# Substitutions in an antibody Fv directed at YneJ

The starting design was a 235-residue antibody Fv, a pair of heavy-chain and light-chain variable domains. It could not be placed reliably on its target, the transcriptional regulator YneJ from Gammaproteobacteria. All structures and binding changes described here were predicted by computation, and none was observed experimentally.

Target sequence: MDLTQLEMFNAVAEAGSITQAAAKVHRVPSNLTTRLRQLETELGVDLFIRENQRLRLSPAGHNFYAIANKFSR

Starting design: VH: QVQLQQSGPRLVRPSQTLSLTCAISGDSVNTNLVGWSWIRQSPSRGLEWLGRTLYLGGWYNKYAVSVESRITVNPDTSRNQFTLQLNSVTPEDTALYYCARIRLEENYPAPFDYWGQGTLVTVSS VL: QSALTQPASVSGSPGQSITISCTGTSSNIGGGNYVHWYQQHPDKAPKVLLYETRPYSSGVSSRFSGSKSGNTASLTISGLQAEDQADYHCQSLDSNKEWVFGGGTKLTVL

Backbone model:
């Protein structure tokens, strides 16, 4: 995975919305969805789950978020 | 550097369970963003990924659809190793079995960068 | 059957360039998923040769290069040498989250 994928992941995790995250990182929503799906495929785990019309981190997503934020500092 | 040392039987009878072990040196089985895989090779089917355990603050497993009902990959942090168990084997499971590492932390995309020496397993009555 | 299709064999003379193809589908290579290449000498485990289109490490000669277009990835070996005689495997991720390999290509150096 690359730093751009990490930035997109963090934006979605913090926003809870593909549309809001895409605006924050200056991408179209379909590009963000494609890149995050690619990250999940590479890791072999789902990082997000849908809850009450929003995206939330899965258990793996919480662990990945903690690790990714150590690198992006 | 990192070494993967395999052990296990060379002959298994049909319907039995194939069990293989991969001991790790130069790395820890519970390293974040590192996956530990089993891959097999046969003349007719080439290389075939079977499954993987991944450490990401906890353990996450993924198995190939073709074997998912019969396979288990288990890490063992106390012995710094991981194992393959493949149940209900048939002669079609005859192959050269490798363990391999995938490291997702540094490289994009991540290949299988370290491989064990291989264990030839024959399934025959 | 392999998820990715490679020619069974390829041959070339020392100093020549050869290319090995690896063809997938829209669910793997055609979907933009990365392709990796492995070199395997007789009785040895595979070792990483390329990640995507470039040598994996400084220990891999720049004679090895890759390209990818549509559903097809290619490995090119320039300045063919005797030690390049080996099996070559391509690998990608499939949309079902499985790592998939080609059937392998045996390279003979004449």
């Amino acid at each position: 995975m690359d730093l751009t994928q990490l930035e997109m992941f963090n934006a979605v995790a913090e926003a809870g919305s593909i549309t809001q995250a895409a605006a924050k990182v200056h991408r179209v929503p379909s590009n963000l969805t494609t890149r995050l799906r690619q990250l999940e495929t590479e890791l072999g785990v789902d990082l997000f789950i849908r809850e009450n019309q929003r995206l939330r981190l899965s258990p793996a997503g919480h662990n990945f978020y903690a690790i990714a934020n150590k690198f992006s500092r | 550097q990192v070494q993967l040392q395999q052990s296990g039987p060379r002959l298994v009878r049909p319907s039995q369970t194939l069990s293989l072990t991969c001991a790790i040196s130069g790395d820890s089985v519970n390293t974040n963003l590192v996956g530990w895989s089993w891959i097999r090779q046969s003349p007719s089917r080439g290389l075939e990924w079977l499954g993987r355990t991944l450490y990401l603050g906890g353990w996450y497993n993924k198995y190939a659809v073709s074997v998912e009902s019969r396979i288990t990959v288990n890490p063992d942090t106390s012995r710094n190793q991981f194992t393959l168990q493949l149940n209900s084997v048939t002669p079609e499971d005859t192959a050269l079995y490798y363990c391999a590492r995938i490291r997702l932390e540094e490289n994009y995309p991540a290949p299988f960068d370290y491989w064990g020496q291989g264990t030839l397993v024959t399934v025959s009555s | 059957q392999s998820a990715l299709t490679q020619p069974a064999s390829v041959s070339g003379s020392p100093g020549q360039s050869i290319t090995i193809s690896c063809t997938g589908t829209s669910s793997n290579i055609g979907g933009g998923n990365y392709v990796h290449w492995y070199q395997q000498h007789p009785d040895k485990a595979p070792k990483v040769l390329l990640y995507e289109t470039r040598p994996y490490s400084s220990g891999v000669s720049s004679r090895f290069s890759g390209s990818k277009s549509g559903n097809t990835a290619s490995l090119t070996i320039s300045g063919l040498q005797a030690e390049d005689q080996a099996d070559y495997h391509c690998q990608s991720l499939d949309s079902n989250k499985e790592w998939v390999f080609g059937g392998g290509t045996k390279l003979t150096v004449l």

Residues are numbered sequentially along each chain, not by an antibody convention. Each step was made on the best design so far, the incumbent, and judged against it. Only improvements were carried forward.

## Step 1: Heavy-chain Y60E

Y60E replaced a CDR-H2 tyrosine whose contacts were unknown in the unsettled starting complex. As a result, predicted affinity fell. The variant had no dependable pose either, so contacts could not explain the loss.

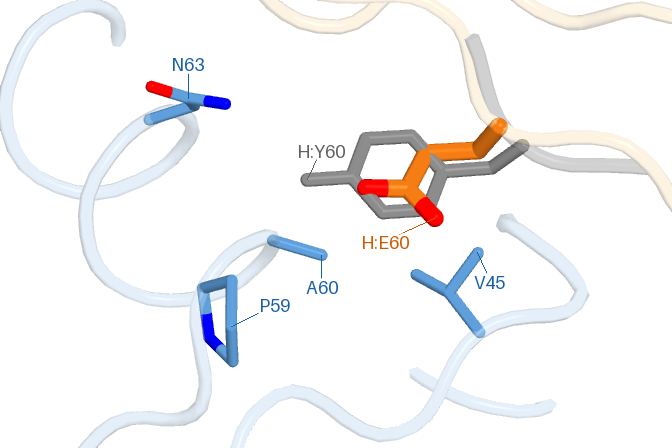
Heavy-chain Y60E, with the old side chain in gray, the new one in orange, and target V45, P59, A60 and N63 in blue. These views use one predicted model apiece and draw its polar contacts as dashes; the description keeps to bonds found in a majority of the models.

## Step 2: Light-chain K97L

K97L exchanged a CDR-L3 lysine, also without assignable partners, for leucine. The binder bearing it was predicted to underperform the incumbent. Its placement remained uncertain, leaving the lost positive charge as only a possible cause.

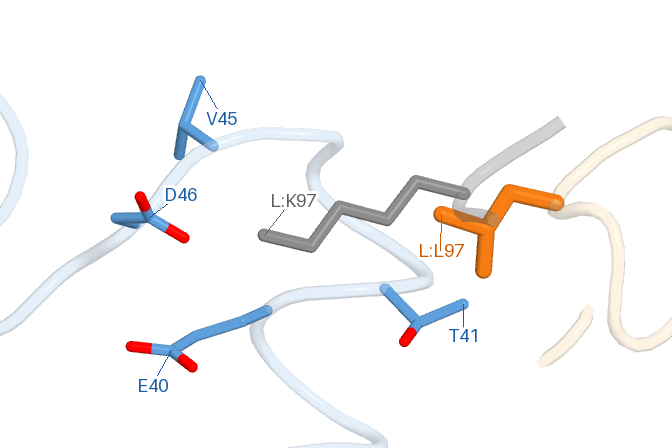
Light-chain K97L with target E40, T41, V45 and D46.

## Step 3: Heavy-chain L56H + Y60M

L56H + Y60M altered two CDR-H2 residues whose contacts were undefined. The pair was modelled as affinity-reducing. No clear binding mode emerged, and the effects of the two substitutions could not be separated.

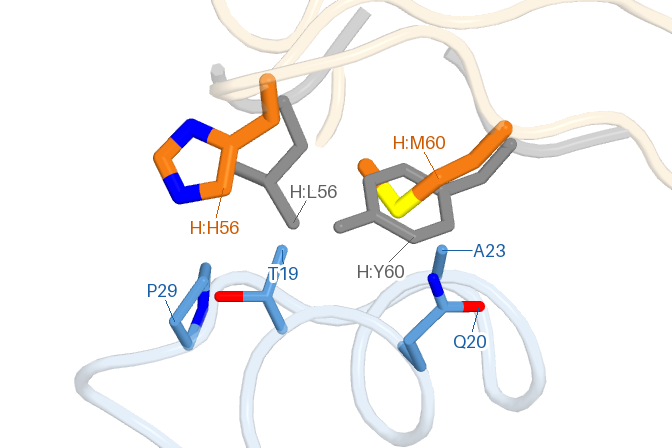
Heavy-chain L56H + Y60M with target T19, Q20, A23 and P29, the old binder laid onto the new pose.

## Step 4: Heavy-chain E106I

The next change, E106I, put isoleucine in place of a CDR-H3 glutamate with no established partners. The predicted outcome for binding was a large improvement, and the variant became the incumbent.

The Fv now adopted a definite pose, with heavy-chain I106 resting against target D2, L3, L6 and F71. This mostly hydrophobic patch probably welcomed a branched hydrocarbon, whereas glutamate would be costly to bury and could be repelled by target D2.

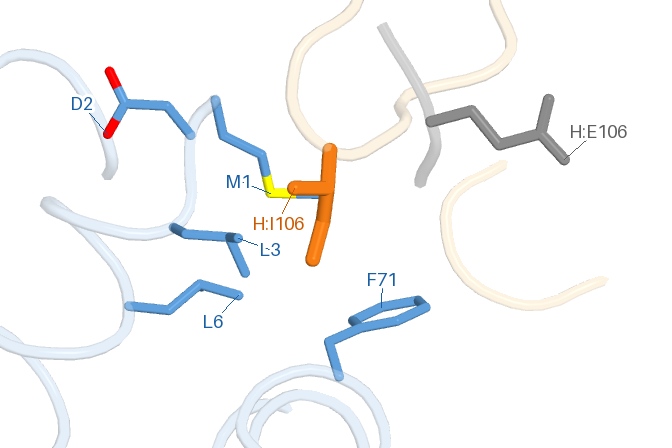
Heavy-chain E106I with target M1, D2, L3, L6 and F71.

## Step 5: Heavy-chain I106D

I106D substituted aspartate for the isoleucine lying against target D2, L3, L6 and F71. Afterward, the binder was expected to hold the target far more loosely than the incumbent did, and its pose became uncertain again. Both acidic residues had now fared poorly here, suggesting that the patch disfavored negative charge.

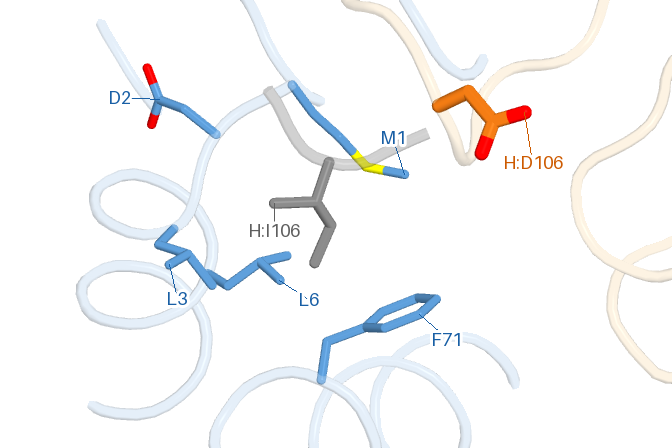
Heavy-chain I106D laid onto the earlier design's pose, with target M1, D2, L3, L6 and F71.

## Step 6: Light-chain K97Y

K97Y replaced a lysine that now lay along target E40, T41, G44 and V45 and formed a salt bridge with target D46. Computed affinity dropped as a result.

Tyrosine kept the packing but offered target D46 a hydrogen bond instead, while heavy-chain L33 lost contact with target F71. Since leucine had also fallen short, a positive charge may have suited this acidic neighborhood.

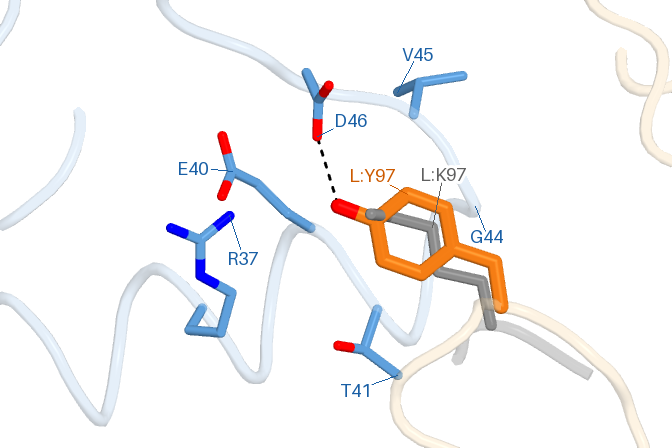
Light-chain K97Y with target R37, E40, T41, G44, V45 and D46.

## Step 7: Heavy-chain L104H

L104H changed a CDR-H3 leucine that leaned on target E42 and L43. The binder bearing it outperformed the incumbent in the prediction, so L104H was kept alongside heavy-chain E106I.

Histidine touched the same two residues, and its polar ring was perhaps a better neighbor for the glutamate. Shifts elsewhere may also have mattered. Heavy-chain N107 gained a hydrogen bond to the target L3 backbone, and heavy-chain L56 traded packing against target I67 for N63. Heavy-chain L33 left target F71, and heavy-chain Y60 lost a hydrogen bond to target N63.

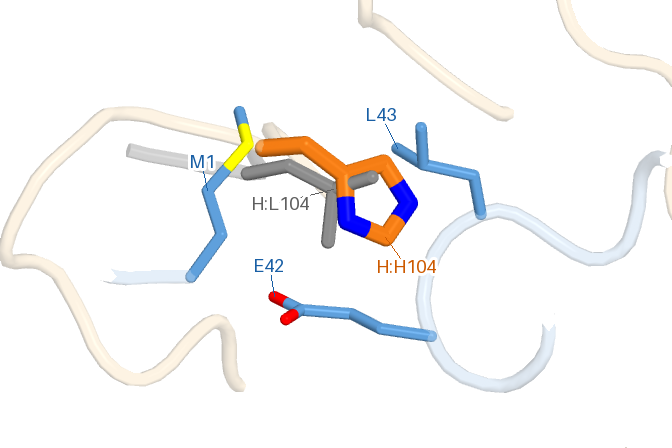
Heavy-chain L104H with target M1, E42 and L43.

## Step 8: Heavy-chain N107D

N107D placed a charge at a CDR-H3 position where asparagine shared a backbone-to-backbone hydrogen bond with target M1 and also bonded to the target L3 backbone. The substitution was predicted to be strongly affinity-reducing.

Aspartate made neither bond and sat against target T4. Although similar in shape to asparagine, its side chain lacks the amide hydrogen-bond donor, and its charge may have been unwelcome near target D2.

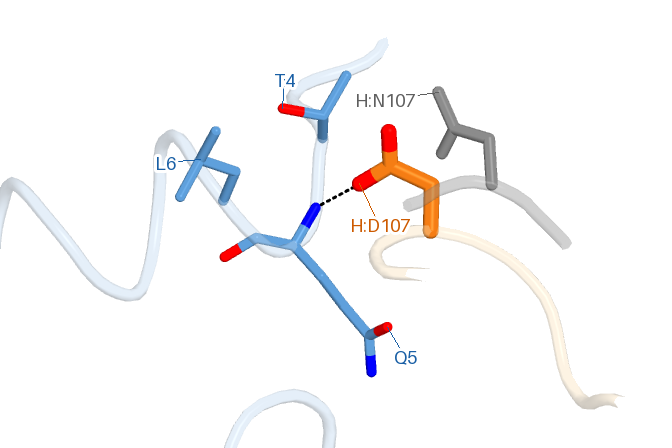
Heavy-chain N107D with target T4, Q5 and L6, the old binder laid onto the new pose.

## Step 9: Heavy-chain E105L

Another CDR-H3 change, E105L, replaced a glutamate that only grazed target M1. Modelled binding was essentially unchanged, and the incumbent stayed.

Leucine likewise only brushed that methionine. New contacts from heavy-chain L33 to target I67 and from light-chain K97 to target G44 brought no evident benefit. The substituted side chain was probably too peripheral for its chemistry to matter much.

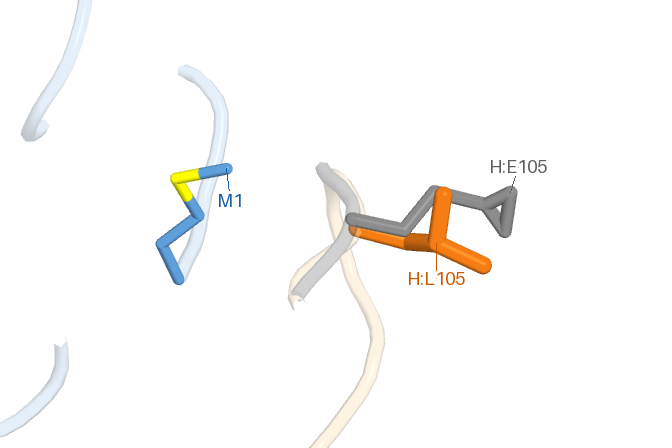
Heavy-chain E105L with target M1.

## Step 10: Heavy-chain I106V + Y108P

I106V + Y108P shortened the isoleucine, then packed against target L3 and L6, and replaced a tyrosine that skimmed target M1 and E42. Afterward, the binder was predicted to grip far more loosely than the incumbent.

Neither new residue kept a consistent contact. Heavy-chain N107 exchanged its bonds to target M1 and L3 for one to D2, and heavy-chain P109 met target E42. Lost hydrophobic bulk, a loop reshaped by proline, or both could have been responsible.

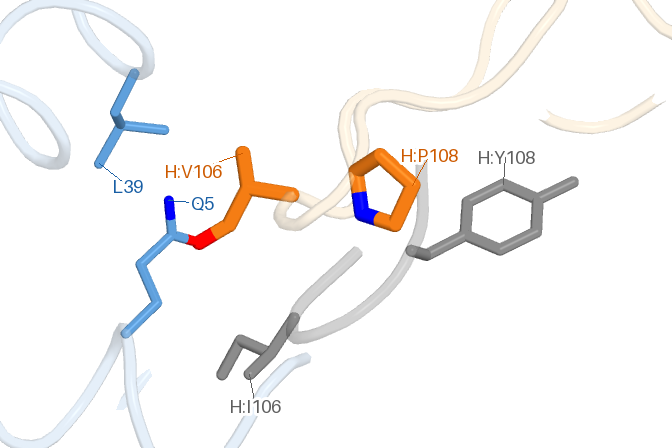
Heavy-chain I106V + Y108P with target Q5 and L39, the old binder laid onto the new pose.

## Step 11: Heavy-chain I106M

I106M exchanged the same isoleucine, with its contacts to target L3 and L6, for a longer, unbranched side chain. The result was a large loss of predicted affinity.

Methionine found no lasting partner, and heavy-chain N107 lost its bond to the target L3 backbone. Hydrophobicity alone was apparently insufficient: isoleucine's stiffer, β-branched shape may have both fitted the patch and positioned its neighbor.

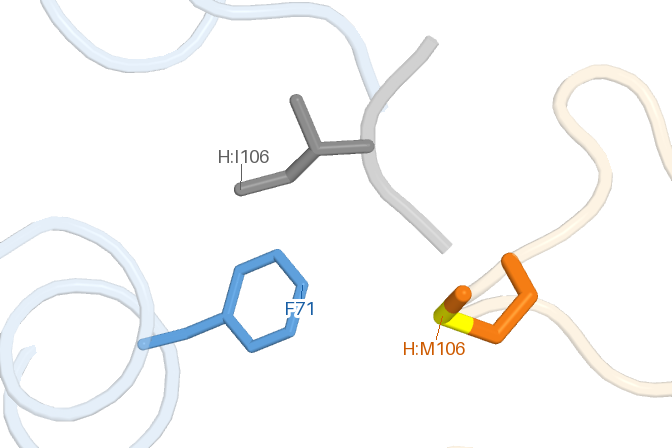
Heavy-chain I106M with target F71, the old binder laid onto the new pose.

## Step 12: Light-chain Y34N

Y34N removed a CDR-L1 aromatic ring in glancing contact with target M1 and E42. The binder bearing it was computed to perform like the incumbent, which was retained. Asparagine made no persistent contact, suggesting that the ring had contributed little in this design.

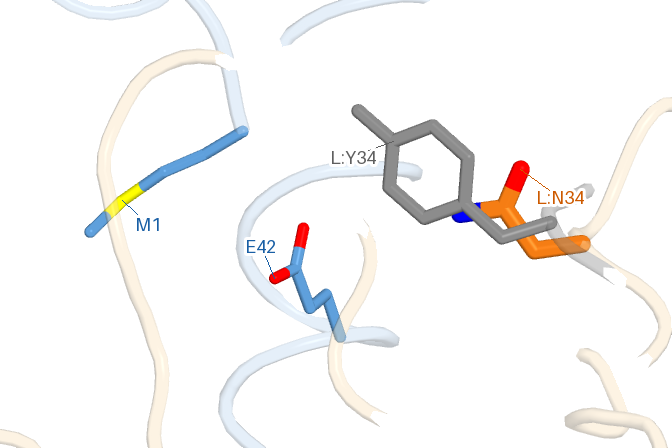
Light-chain Y34N with target M1 and E42.

## Step 13: Heavy-chain Y60E + H104D

Y60E + H104D introduced two acids. The tyrosine had covered target V45 and A60 and hydrogen-bonded to the latter's backbone, while the histidine had touched target E42 and L43. The pair was modelled as strongly affinity-reducing.

The Fv could no longer be placed with confidence. Lost aromatic packing and repulsion between aspartate and target E42 were both plausible causes. Y60E alone had hurt the starting design, but its share here was unknown.

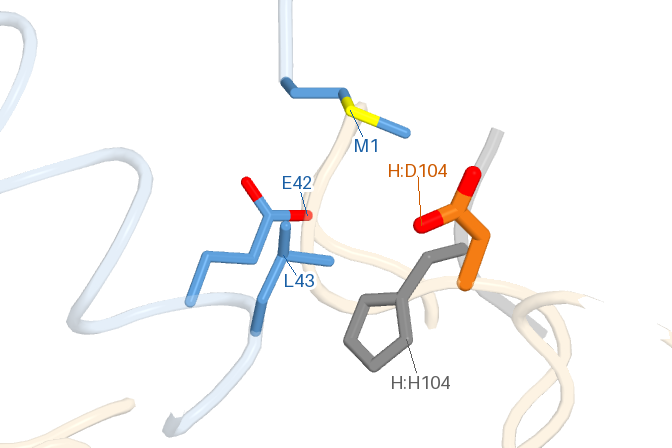
Heavy-chain H104D laid onto the earlier design's pose, with target M1, E42 and L43.

## Step 14: Heavy-chain L56Y

L56Y enlarged a CDR-H2 leucine that nestled against target A60, N63 and F64, its backbone hydrogen-bonded to target N63. The predicted outcome for binding was a steep decline. No reliable pose remained, possibly because the ring was too bulky to fit against this helix.

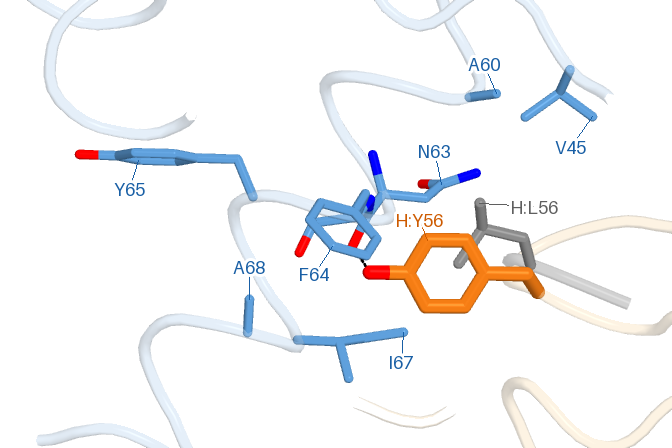
Heavy-chain L56Y with target V45, A60, N63, F64, Y65, I67 and A68.

## Step 15: Heavy-chain L56N

L56N swapped that leucine, seated on target A60, N63 and F64, for a polar residue of similar size. Afterward, the binder was expected to hold on far more weakly than the incumbent, and its pose was again unresolved. Together with the tyrosine result, this suggested that the site needed a side chain both nonpolar and moderate in size.

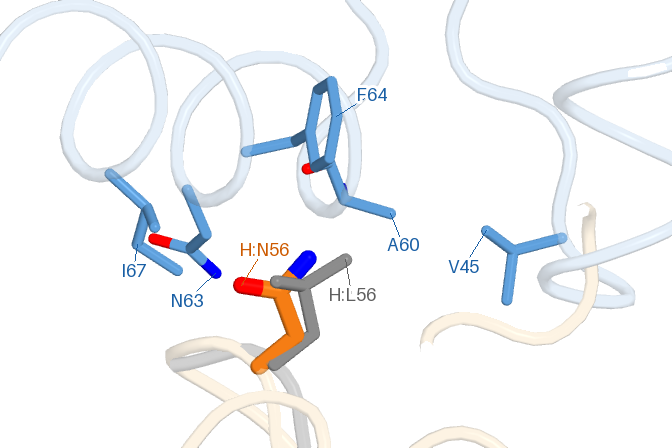
Heavy-chain L56N laid onto the earlier design's pose, with target V45, A60, N63, F64 and I67.

## Step 16: Heavy-chain R52Y + light-chain N33Y

Heavy-chain R52Y + light-chain N33Y replaced a CDR-H2 arginine hydrogen-bonded to the target L43 backbone and a CDR-L1 asparagine with no regular partner. Predicted affinity rose as a result, and both were carried forward.

Heavy-chain Y52 preserved the backbone bond, while light-chain Y33 reached target Q38 and T41. Heavy-chain L33 and I106 gained contacts with target I67 and A68, respectively, and heavy-chain K62 bonded to the target E42 backbone. Heavy-chain N107 lost its bond to target L3, and light-chain K97 its salt bridge to target D46, so neither interaction appeared indispensable. Broader packing probably helped, but neither substitution was tested alone.

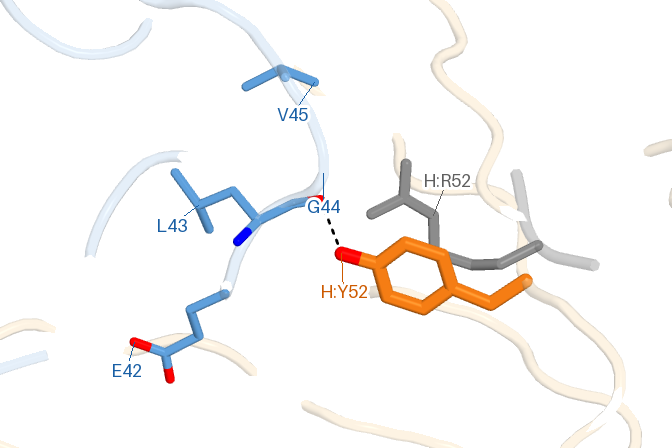
Heavy-chain R52Y with target E42, L43, G44 and V45.

## Step 17: Light-chain Y34R + L93A

Y34R + L93A changed a tyrosine that now rested on target M1 and hydrogen-bonded to its backbone, and a CDR-L3 leucine lying against target T41 and E42. The binder bearing both was predicted to underperform the incumbent.

Arginine merely brushed target M1, D2 and E42, and alanine scarcely reached target T41. Heavy-chain K62 lost its bonds to the target T41 and E42 backbones, and heavy-chain L54 shifted from target L43 to V45. New contacts from light-chain Y33 and K97 to target T41 and E40, respectively, did not compensate. Looser packing was a likely cause, though it could not be assigned to either substitution.

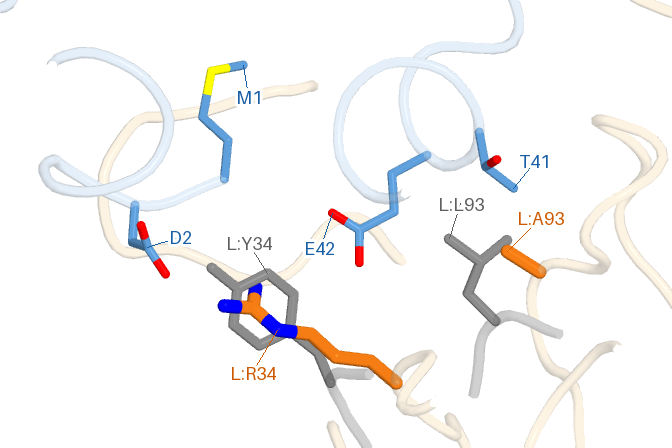
Light-chain Y34R + L93A with target M1, D2, T41 and E42.

## The resulting design

The best design of the series came from step 16 and carried heavy-chain R52Y + L104H + E106I with light-chain N33Y. It had a confidently modelled interface and was predicted to bind far better than the start.

Final design: VH: QVQLQQSGPRLVRPSQTLSLTCAISGDSVNTNLVGWSWIRQSPSRGLEWLGYTLYLGGWYNKYAVSVESRITVNPDTSRNQFTLQLNSVTPEDTALYYCARIRHEINYPAPFDYWGQGTLVTVSS VL: QSALTQPASVSGSPGQSITISCTGTSSNIGGGYYVHWYQQHPDKAPKVLLYETRPYSSGVSSRFSGSKSGNTASLTISGLQAEDQADYHCQSLDSNKEWVFGGGTKLTVL

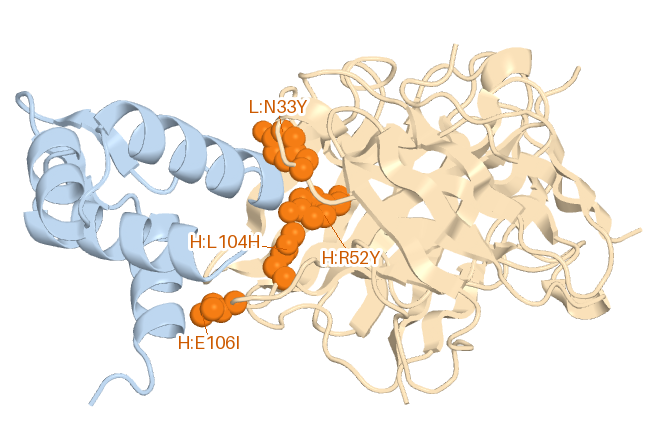
The whole final complex, with the target in pale blue, the binder in pale orange, and side chains that differ from the start as orange spheres.

## What this target wants from a binder

Near the target's N-terminus, the predictions favored isoleucine at heavy-chain 106, which ended up against target L6 and A68. They also favored asparagine at heavy-chain 107, which touched target L3 and, like heavy-chain Y108, paired its backbone with that of target M1.

Along the target helix spanning A60 to I67, they favored a medium-sized nonpolar leucine at heavy-chain 56, accompanied by the aromatic ring and hydrogen bond of heavy-chain Y60.

From target Q38 to G44, they favored histidine at heavy-chain 104, lysine at light-chain 97, and tyrosines at heavy-chain 52 and light-chain 33, judged as a pair. Light-chain L93 added packing, and the framework residue heavy-chain K62 bonded to the target backbone.

The predictions argued against acids at heavy-chain 60, 106 and 107, methionine at heavy-chain 106, and bulky or polar residues at heavy-chain 56. Heavy-chain H104D, I106V and Y108P and light-chain Y34R and L93A were suspect, but were tried only in combinations. Heavy-chain 105 and light-chain 34 each tolerated a substitution while at the fringe of the interface, although the latter engaged the target more closely in the final design.